# Swapping side chains on a minibinder for S-adenosylmethionine decarboxylase

Our target was the S-adenosylmethionine decarboxylase proenzyme from Enterocloster.

Target sequence: MTGKETDIAEARQLIVDLYGCRTSCIDDVDSIKNVIHMVCQCIGAGIVEECYHKFSPMGISAVAVITTSHISIHTWPEYGYAAVDIFSCQEDIPGEICRLLTESLKAEQAETRLIKRALNRAKEDVHG

Starting minibinder: RPFYLTDEQLTALFRNMGRAEELAAEFAREAEEDEEAGKREGPVLVTGVEGDDDYLVITWRTAQ

Structure prediction before any mutation:
Amino acid sequence: MTGKETDIAEARQLIVDLYGCRTSCIDDVDSIKNVIHMVCQCIGAGIVEECYHKFSPMGISAVAVITTSHISIHTWPEYGYAAVDIFSCQEDIPGEICRLLTESLKAEQAETRLIKRALNRAKEDVHG
Amino acid sequence: RPFYLTDEQLTALFRNMGRAEELAAEFAREAEEDEEAGKREGPVLVTGVEGDDDYLVITWRTAQ
């Protein structure tokens, strides 16, 4: 018996808005790819698929399907802004992620929202 | 008033969303004691914590 069938499993989404980011850090595809890979290592997730797109004249959209759901990063270098989503079904999200993101993107300020998703409710509807 | 948090303390806030404001206040008092002892710890300066069982909002800036 797995604990998941008798326990309420959580799916949580960490939403991070980063302000005052250094333009060179958020308008470079390799920099964003490195951040996604470091976040994956931090949460203990593997990368399944990933896609990076650089816009003209600037800005990046990046999405990675990971073993525990997904990570996305979208940047607006003209405003020094980066939007990060980390969707994970893992039990813990390490606080280290806050430091990792601010240091890697050289952000001056940030706001994070952690939101529970309704996986437990959906499981109860199916199992009874 | 901003206060420093460690990575471990941030993990605790994420883990305990429904008690995050209470825990943050406790951590802020601990940070004040550390500053009086000449110790400054933590990678982020937290400027706000708000939350309940279903959501948590933390505002912070980089520590200098």
């Amino acid at each position: 018996m797995t604990g998941k069938e008798t326990d309420i499993a959580e799916a949580r989404q960490l939403i991070v808005d980063l302000y005052g980011c250094r333009t060179s850090c958020i308008d470079d595809v390799d920099s964003i790819k490195n951040v996604i890979h470091m976040v994956c290592q931090c949460i203990g997730a593997g990368i399944v698929e990933e896609c990076y797109h650089k816009f003209s004249p600037m800005g990046i959209s990046a999405v990675a399907v990971i073993t525990t759901s997904h990570i996305s990063i979208h940047t607006w270098p003209e405003y020094g802004y980066a939007a990060v989503d980390i969707f994970s079904c893992q039990e813990d999200i390490p606080g280290e992620i806050c430091r990792l993101l601010t240091e890697s993107l050289k952000a001056e300020q940030a706001e994070t929202r952690l939101i529970k998703r309704a996986l437990n409710r959906a499981k109860e509807d199916v199992h009874g | 008033r901003p206060f420093y948090l460690t990575d471990e303390q941030l993990t605790a806030l994420f883990r305990n969303m429904g008690r995050a404001e209470e825990l943050a206040a406790e951590f802020a008092r601990e940070a004040e004691e550390d500053e009086e002892a000449g110790k400054r710890e933590g990678p982020v300066l937290v400027t706000g914590v708000e939350g309940d069982d279903d959501y948590l909002v933390i505002t912070w800036r980089t520590a200098q």

Every structure and outcome here was computed, and none was measured.

## F14Y/D53N/D54P/Y55F

We began with binder F14, on the first helix, which nestled among target L14, I93, P94, G95, C98 and L114. Binder loop residues D53 and D54 made backbone hydrogen bonds to target K116, and Y55, on the binder's third strand, grazed target L114.

The mutant scored far below the starting design, which remained our baseline. It could not be placed reliably on the target. A hydroxyl in a greasy pocket or a proline constraining the loop might have been responsible, but we could not separate the swaps.

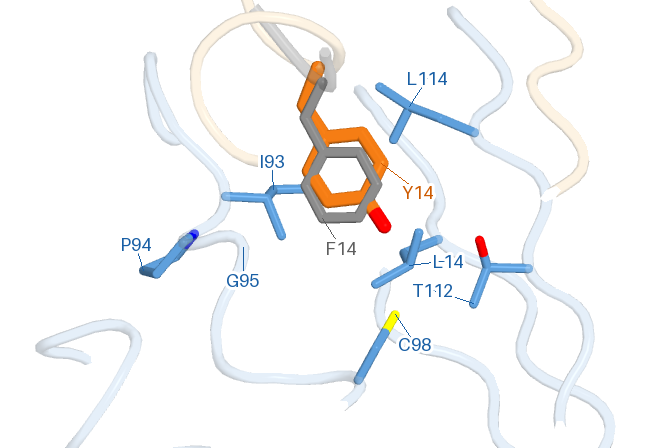
F14Y near target L14, I93, C98 and L114, with the old side chain gray, the new one orange and target residues blue. Throughout, dashed lines are the polar contacts of just the one model drawn; a bond that most other predictions lack is treated as absent in the text.

## D7N

Binder D7, on the first helix, lay against target E96, a like charge, and formed a salt bridge with target R99.

The calculation strongly disfavored asparagine and gave no dependable bound structure, so D7 stayed. The attraction to R99 probably mattered more than any repulsion from E96.

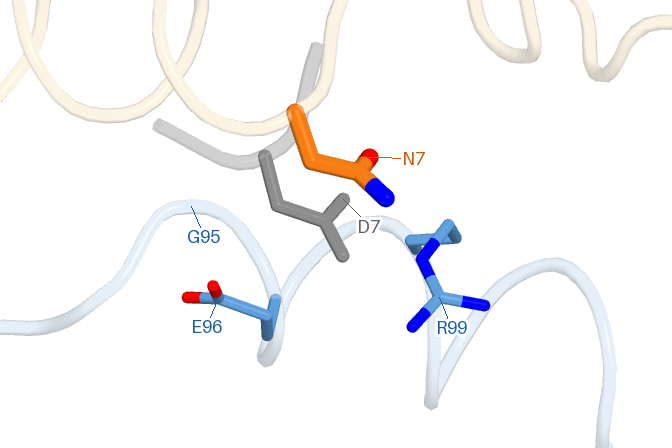
D7N beside target G95, E96 and R99.

## D7E/F14Y

Here the binder's acid facing target R99 grew longer, and its ring beside target P94, G95 and C98 gained a hydroxyl.

This mutant was predicted to bind more weakly and was dropped. Binder E7 kept the salt bridge, but Y14 lost those target neighbors and met target T112. Binder I58 and T59 also lost packing. The pocket may have suited a hydroxyl poorly, although neither swap was tested alone.

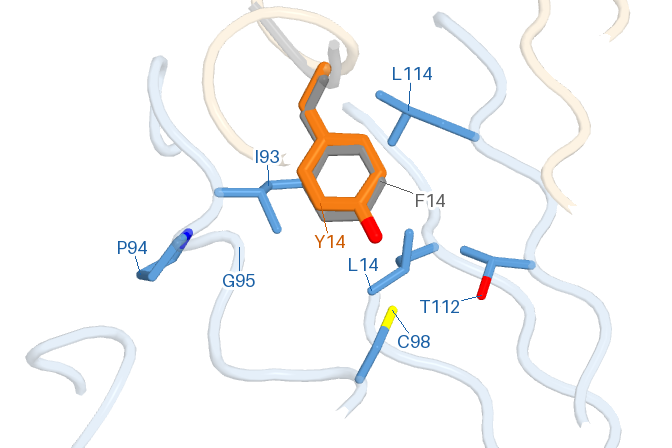
F14Y among target L14, I93, P94, G95, C98, T112 and L114.

## D54H/V57K

Binder D54 paired its backbone with target K116, while V57, on the binder's third strand, rested against target E111 and R113.

The mutant scored level with the baseline, which we kept. Binder H54 preserved the backbone bond, and K57 sat between the same acid and base, where attraction and repulsion may have canceled. Elsewhere, binder Y55 gained a hydrogen bond to target R113, while binder E8 approached the like-charged target E96.

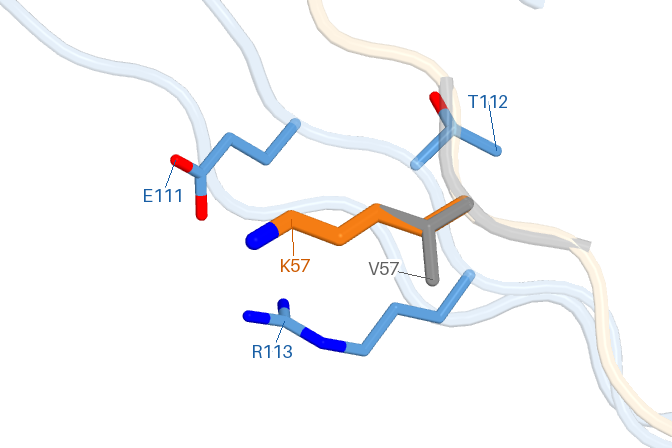
V57K beside target E111, T112 and R113.

## I58H

Midway along the third strand, binder I58 met target T112 through both backbone pairing and side-chain packing.

Histidine was expected to hurt badly, and we kept isoleucine. No reliable complex emerged. A polar ring was plausibly a poor substitute for a branched, nonpolar side chain well suited to a strand.

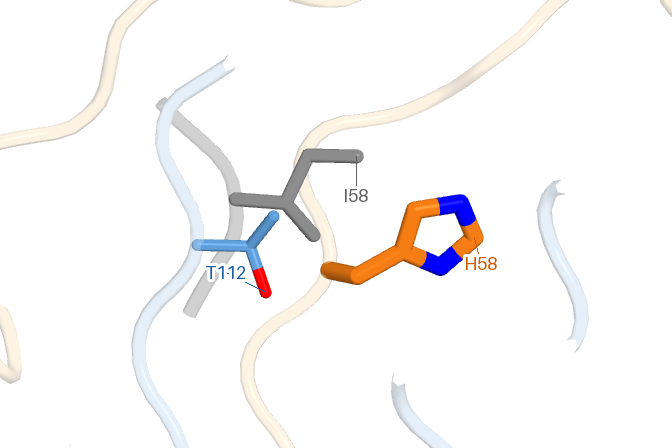
I58H beside target T112.

## V44F

Binder V44 sat on the second strand and had no consistent contact with the target.

With phenylalanine, the binder was predicted to bind more tightly, and this became the baseline. The ring reached target C98 and R99, probably covering that helix more fully than valine could. Other contacts shifted too: binder F14 traded target P94 for T112, binder T62 bonded to the backbone of target A107, and binder T59 and W60 lost some packing.

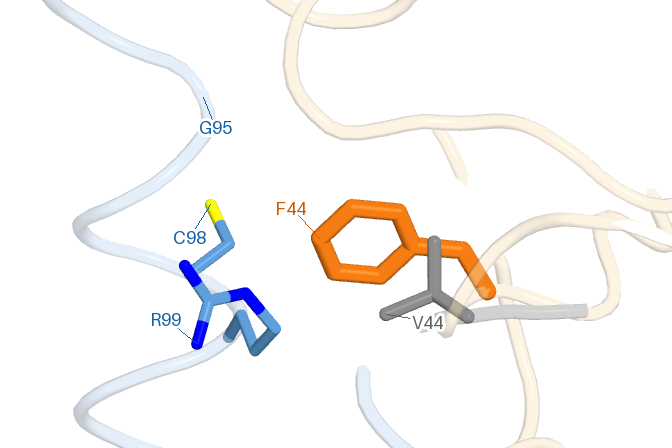
V44F near target G95, C98 and R99.

## F14R

We returned to binder F14, now surrounded by target L14, I93, G95, C98, T112 and L114.

Arginine scored far below the baseline and was discarded. The binder had no trustworthy placement, likely because burying a charge among mostly nonpolar groups cost too much.

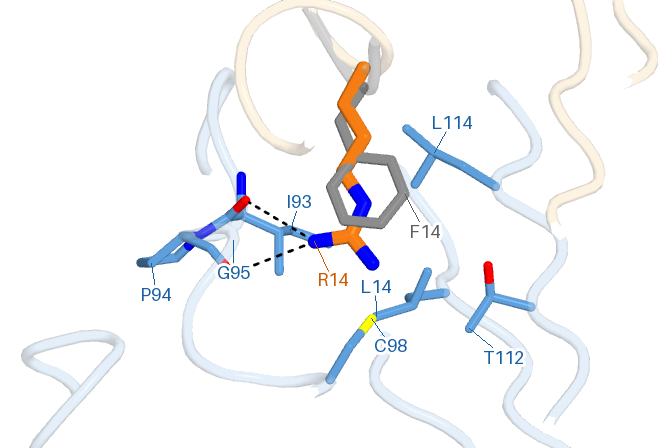
F14R among target L14, I93, C98, T112 and L114.

## Y55E/W60Y

Both swaps fell on the third strand. Binder Y55 leaned on target I115, while binder W60 touched target C98, T102 and A110 and paired with the A110 backbone.

The calculation favored the pair, and both entered the baseline. Binder E55 kept its I115 contact and added a salt bridge to target R113. Binder Y60 retained the backbone pairing and hydrogen-bonded to target T112, although binder I58 lost its packing there. Either new polar interaction could have explained the gain.

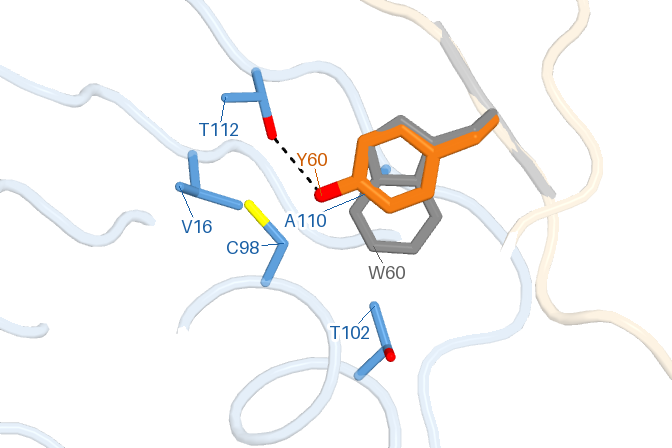
W60Y near target V16, C98, T102, A110 and T112.

## L10M/T62P

Binder L10, on the first helix, touched target G95 and C98. At the end of the third strand, binder T62 touched target T102 and paired with the backbone of target E108.

Predicted binding hardly changed, so the baseline stood. Binder M10 reached only G95, and P62 lay against E108 without the backbone bond, consistent with proline's missing amide hydrogen. Binder R15 lost its salt bridge to target D92. New packing from binder Y60 onto target T102 and E111 perhaps offset these losses.

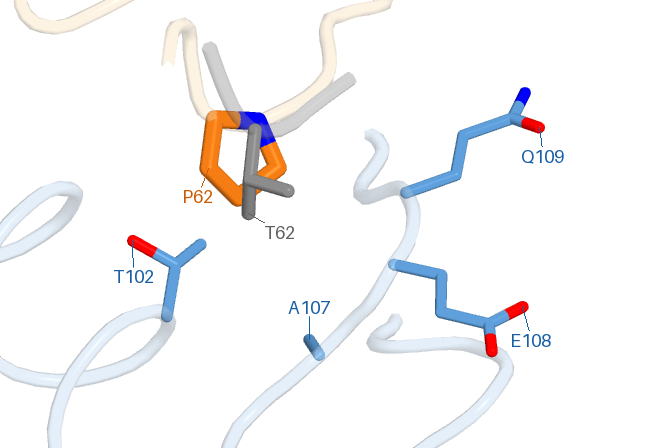
T62P near target T102, A107, E108 and Q109.

## D53E

Binder D53, in the loop, hydrogen-bonded through its backbone to target K116.

The longer acid was expected neither to help nor to hurt, and it was not adopted. The bond survived, presumably because it depended little on the side chain. The bridge from binder R15 to target D92 again disappeared.

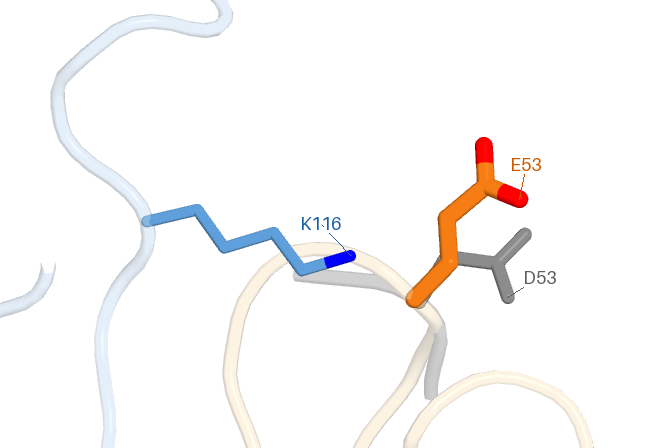
D53E beside target K116.

## D7N/L56Y/R61G/T62I

This mutant changed binder D7, the partner of target R99, along with the third strand. There, binder L56 and T62 paired with the backbones of target L114 and E108, and binder R61 touched target Q109.

It was predicted to bind far more weakly and was set aside. The salt bridge and both pairings vanished, as did the loop's bonds to target K116. The strand seemed to have loosened at both ends, perhaps helped by glycine's flexibility, though D7N alone had already been very costly in the starting design.

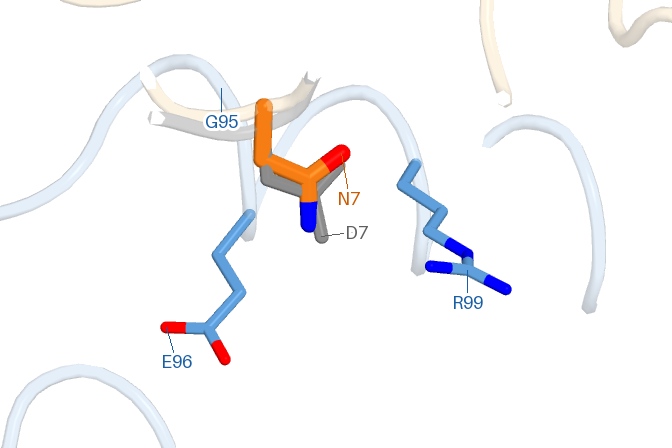
D7N near target G95, E96 and R99.

## L10M/E50R/D53E/T62P

Familiar swaps returned at binder L10, D53 and T62, which contacted target G95 and C98, K116, and T102 and E108, respectively. They came with a charge reversal at binder E50, a second-strand residue with no lasting target contact.

The combination scored above the baseline and replaced it. Binder M10 touched G95, P62 touched E108, and E53 only brushed K116, while binder T59 regained target E111. Binder R50 sat near target R113, a like charge. These contacts did not explain the gain. E50R was the only untried ingredient, but it might have depended on its companions.

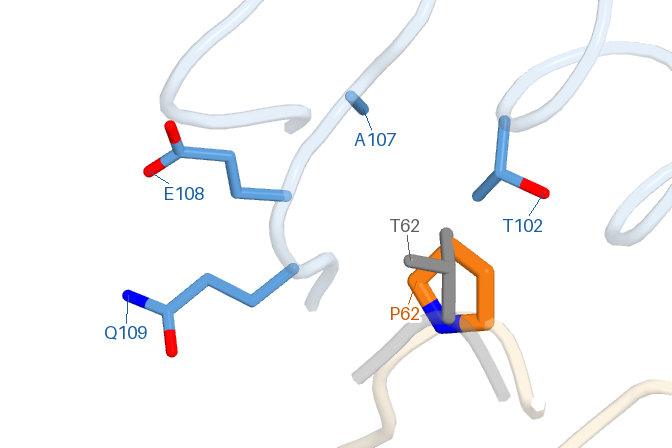
T62P beside target T102, A107, E108 and Q109.

## I58S

In this baseline, binder I58's steady contact was its backbone pairing with target T112.

Serine was disfavored by the calculation, so isoleucine stayed. The pairing survived, but T112 lost its packing with binder F14 and its hydrogen bond with binder Y60. Taken with the histidine result, this suggested that isoleucine's nonpolar shape helped position its neighbors.

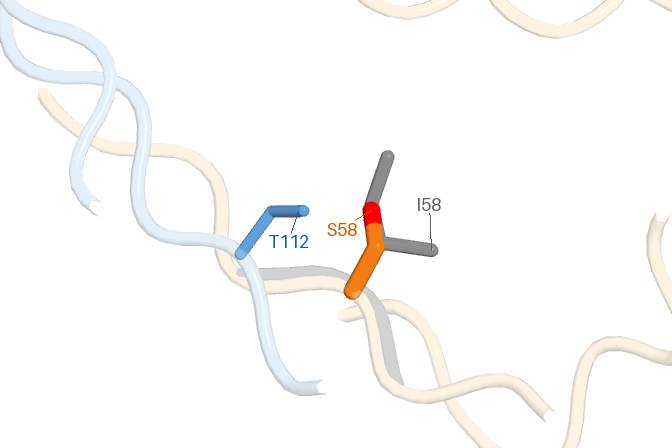
I58S next to target T112.

## V57T

Binder V57, lying against target E111 and R113, exchanged a methyl group for a hydroxyl.

The calculation showed no real preference, and we retained valine. Threonine touched the same residues, with small rearrangements around binder R50 and E55. As with lysine earlier, the charged surroundings apparently tolerated a polar side chain.

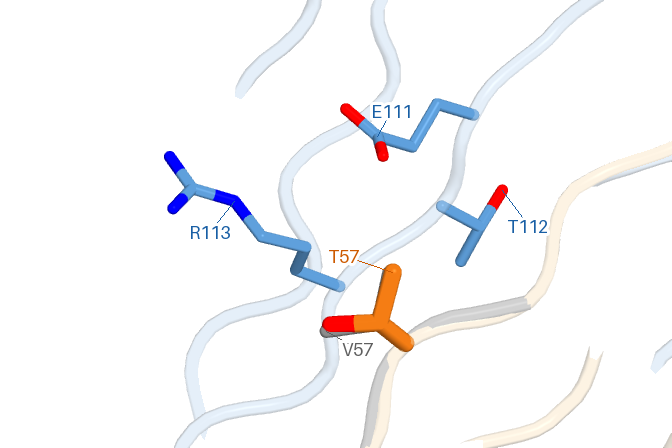
V57T near target E111, T112 and R113.

## R15I

Binder R15, on the first helix, formed a salt bridge with D92 in a target loop.

This swap was expected to hurt and was not kept. Isoleucine only skimmed D92, and neighboring binder F14 lost its backbone bond to target R12 and its contact with target L14. Since the bridge had vanished before without a net penalty, the disturbance around F14 may have mattered as much as the lost charge.

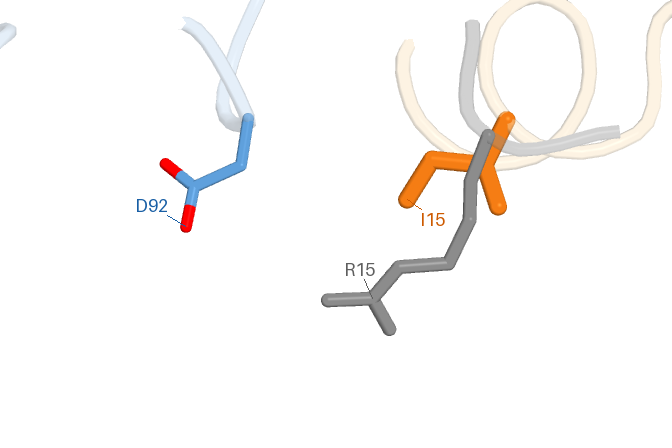
R15I beside target D92.

## E53Y/Y60L

Binder E53 made only glancing contact with target K116. Binder Y60 lay against target C98, A110 and T112 and hydrogen-bonded to T112.

The mutant scored far below the baseline, and we dropped it. Binder Y53 made a backbone bond to K116, but L60 held only its packing and backbone pairing with A110. Losing the aromatic ring's reach was the likelier cause, although the swaps were not separated.

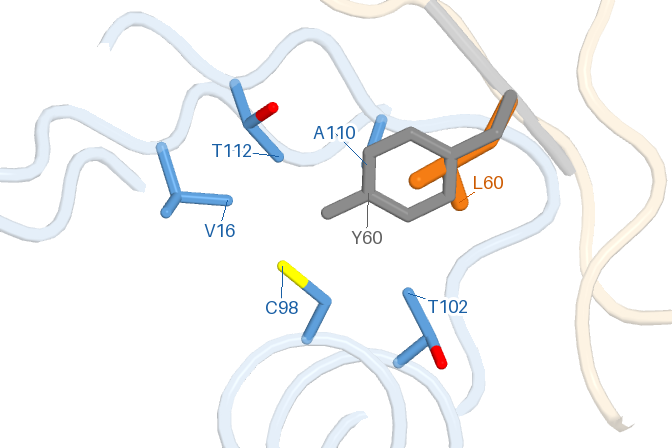
Y60L among target V16, C98, T102, A110 and T112.

## M10L/F44V/E53D/E55Y

These swaps restored starting residues. Binder M10 touched target G95, binder F44 covered target C98 and R99, binder E53 brushed target K116, and binder E55 bridged to target R113.

The calculation strongly disfavored the reversal, leaving the baseline unchanged. Binder L10 regained C98 and D53 its bond to K116, but Y55 could not form the salt bridge. Binder V44 still touched C98 and R99, so any advantage of phenylalanine probably lay in fuller coverage. The smaller side chain and the missing bridge were both plausible causes.

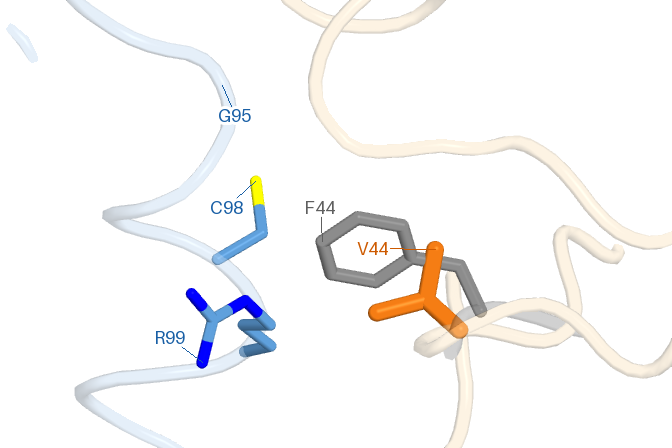
F44V near target G95, C98 and R99.

## What the predictions favored

The best design carried L10M/V44F/E50R/D53E/Y55E/W60Y/T62P. It was predicted to bind far more tightly than the start, with a confidently modeled interface.

Final sequence: RPFYLTDEQMTALFRNMGRAEELAAEFAREAEEDEEAGKREGPFLVTGVRGDEDELVITYRPAQ

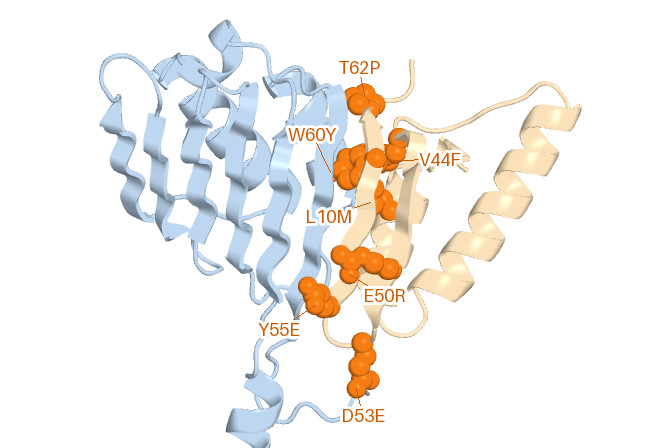
The whole final complex, with the target pale blue, the binder pale orange and side chains that differ from the start as orange spheres.

So what did this target want? The predictions favored a binder strand and adjoining loop that paired backbones with target A110, T112, L114 and K116, through binder positions 60, 58, 56 and 54. Along that strand, they preferred isoleucine at 58 and an aromatic residue at 60, with tyrosine there favored together with a glutamate at 55 facing target R113.

Beside the strand, they favored phenylalanine at binder 14 in the nonpolar pocket and another at binder 44 over target C98 and R99. Complementary charges flanked this core, with an acid at binder 7 for target R99 and arginine at binder 15 for target D92. Binder positions 53 and 57 tolerated modest changes, while M10, R50, E53 and P62 were favored only as a group.

The changes to avoid, by these predictions, were neutralizing binder position 7, putting charge or probably even a hydroxyl at 14, trading arginine for isoleucine at 15, making 58 polar, and combining swaps that removed the ring at 60 or loosened both ends of the strand.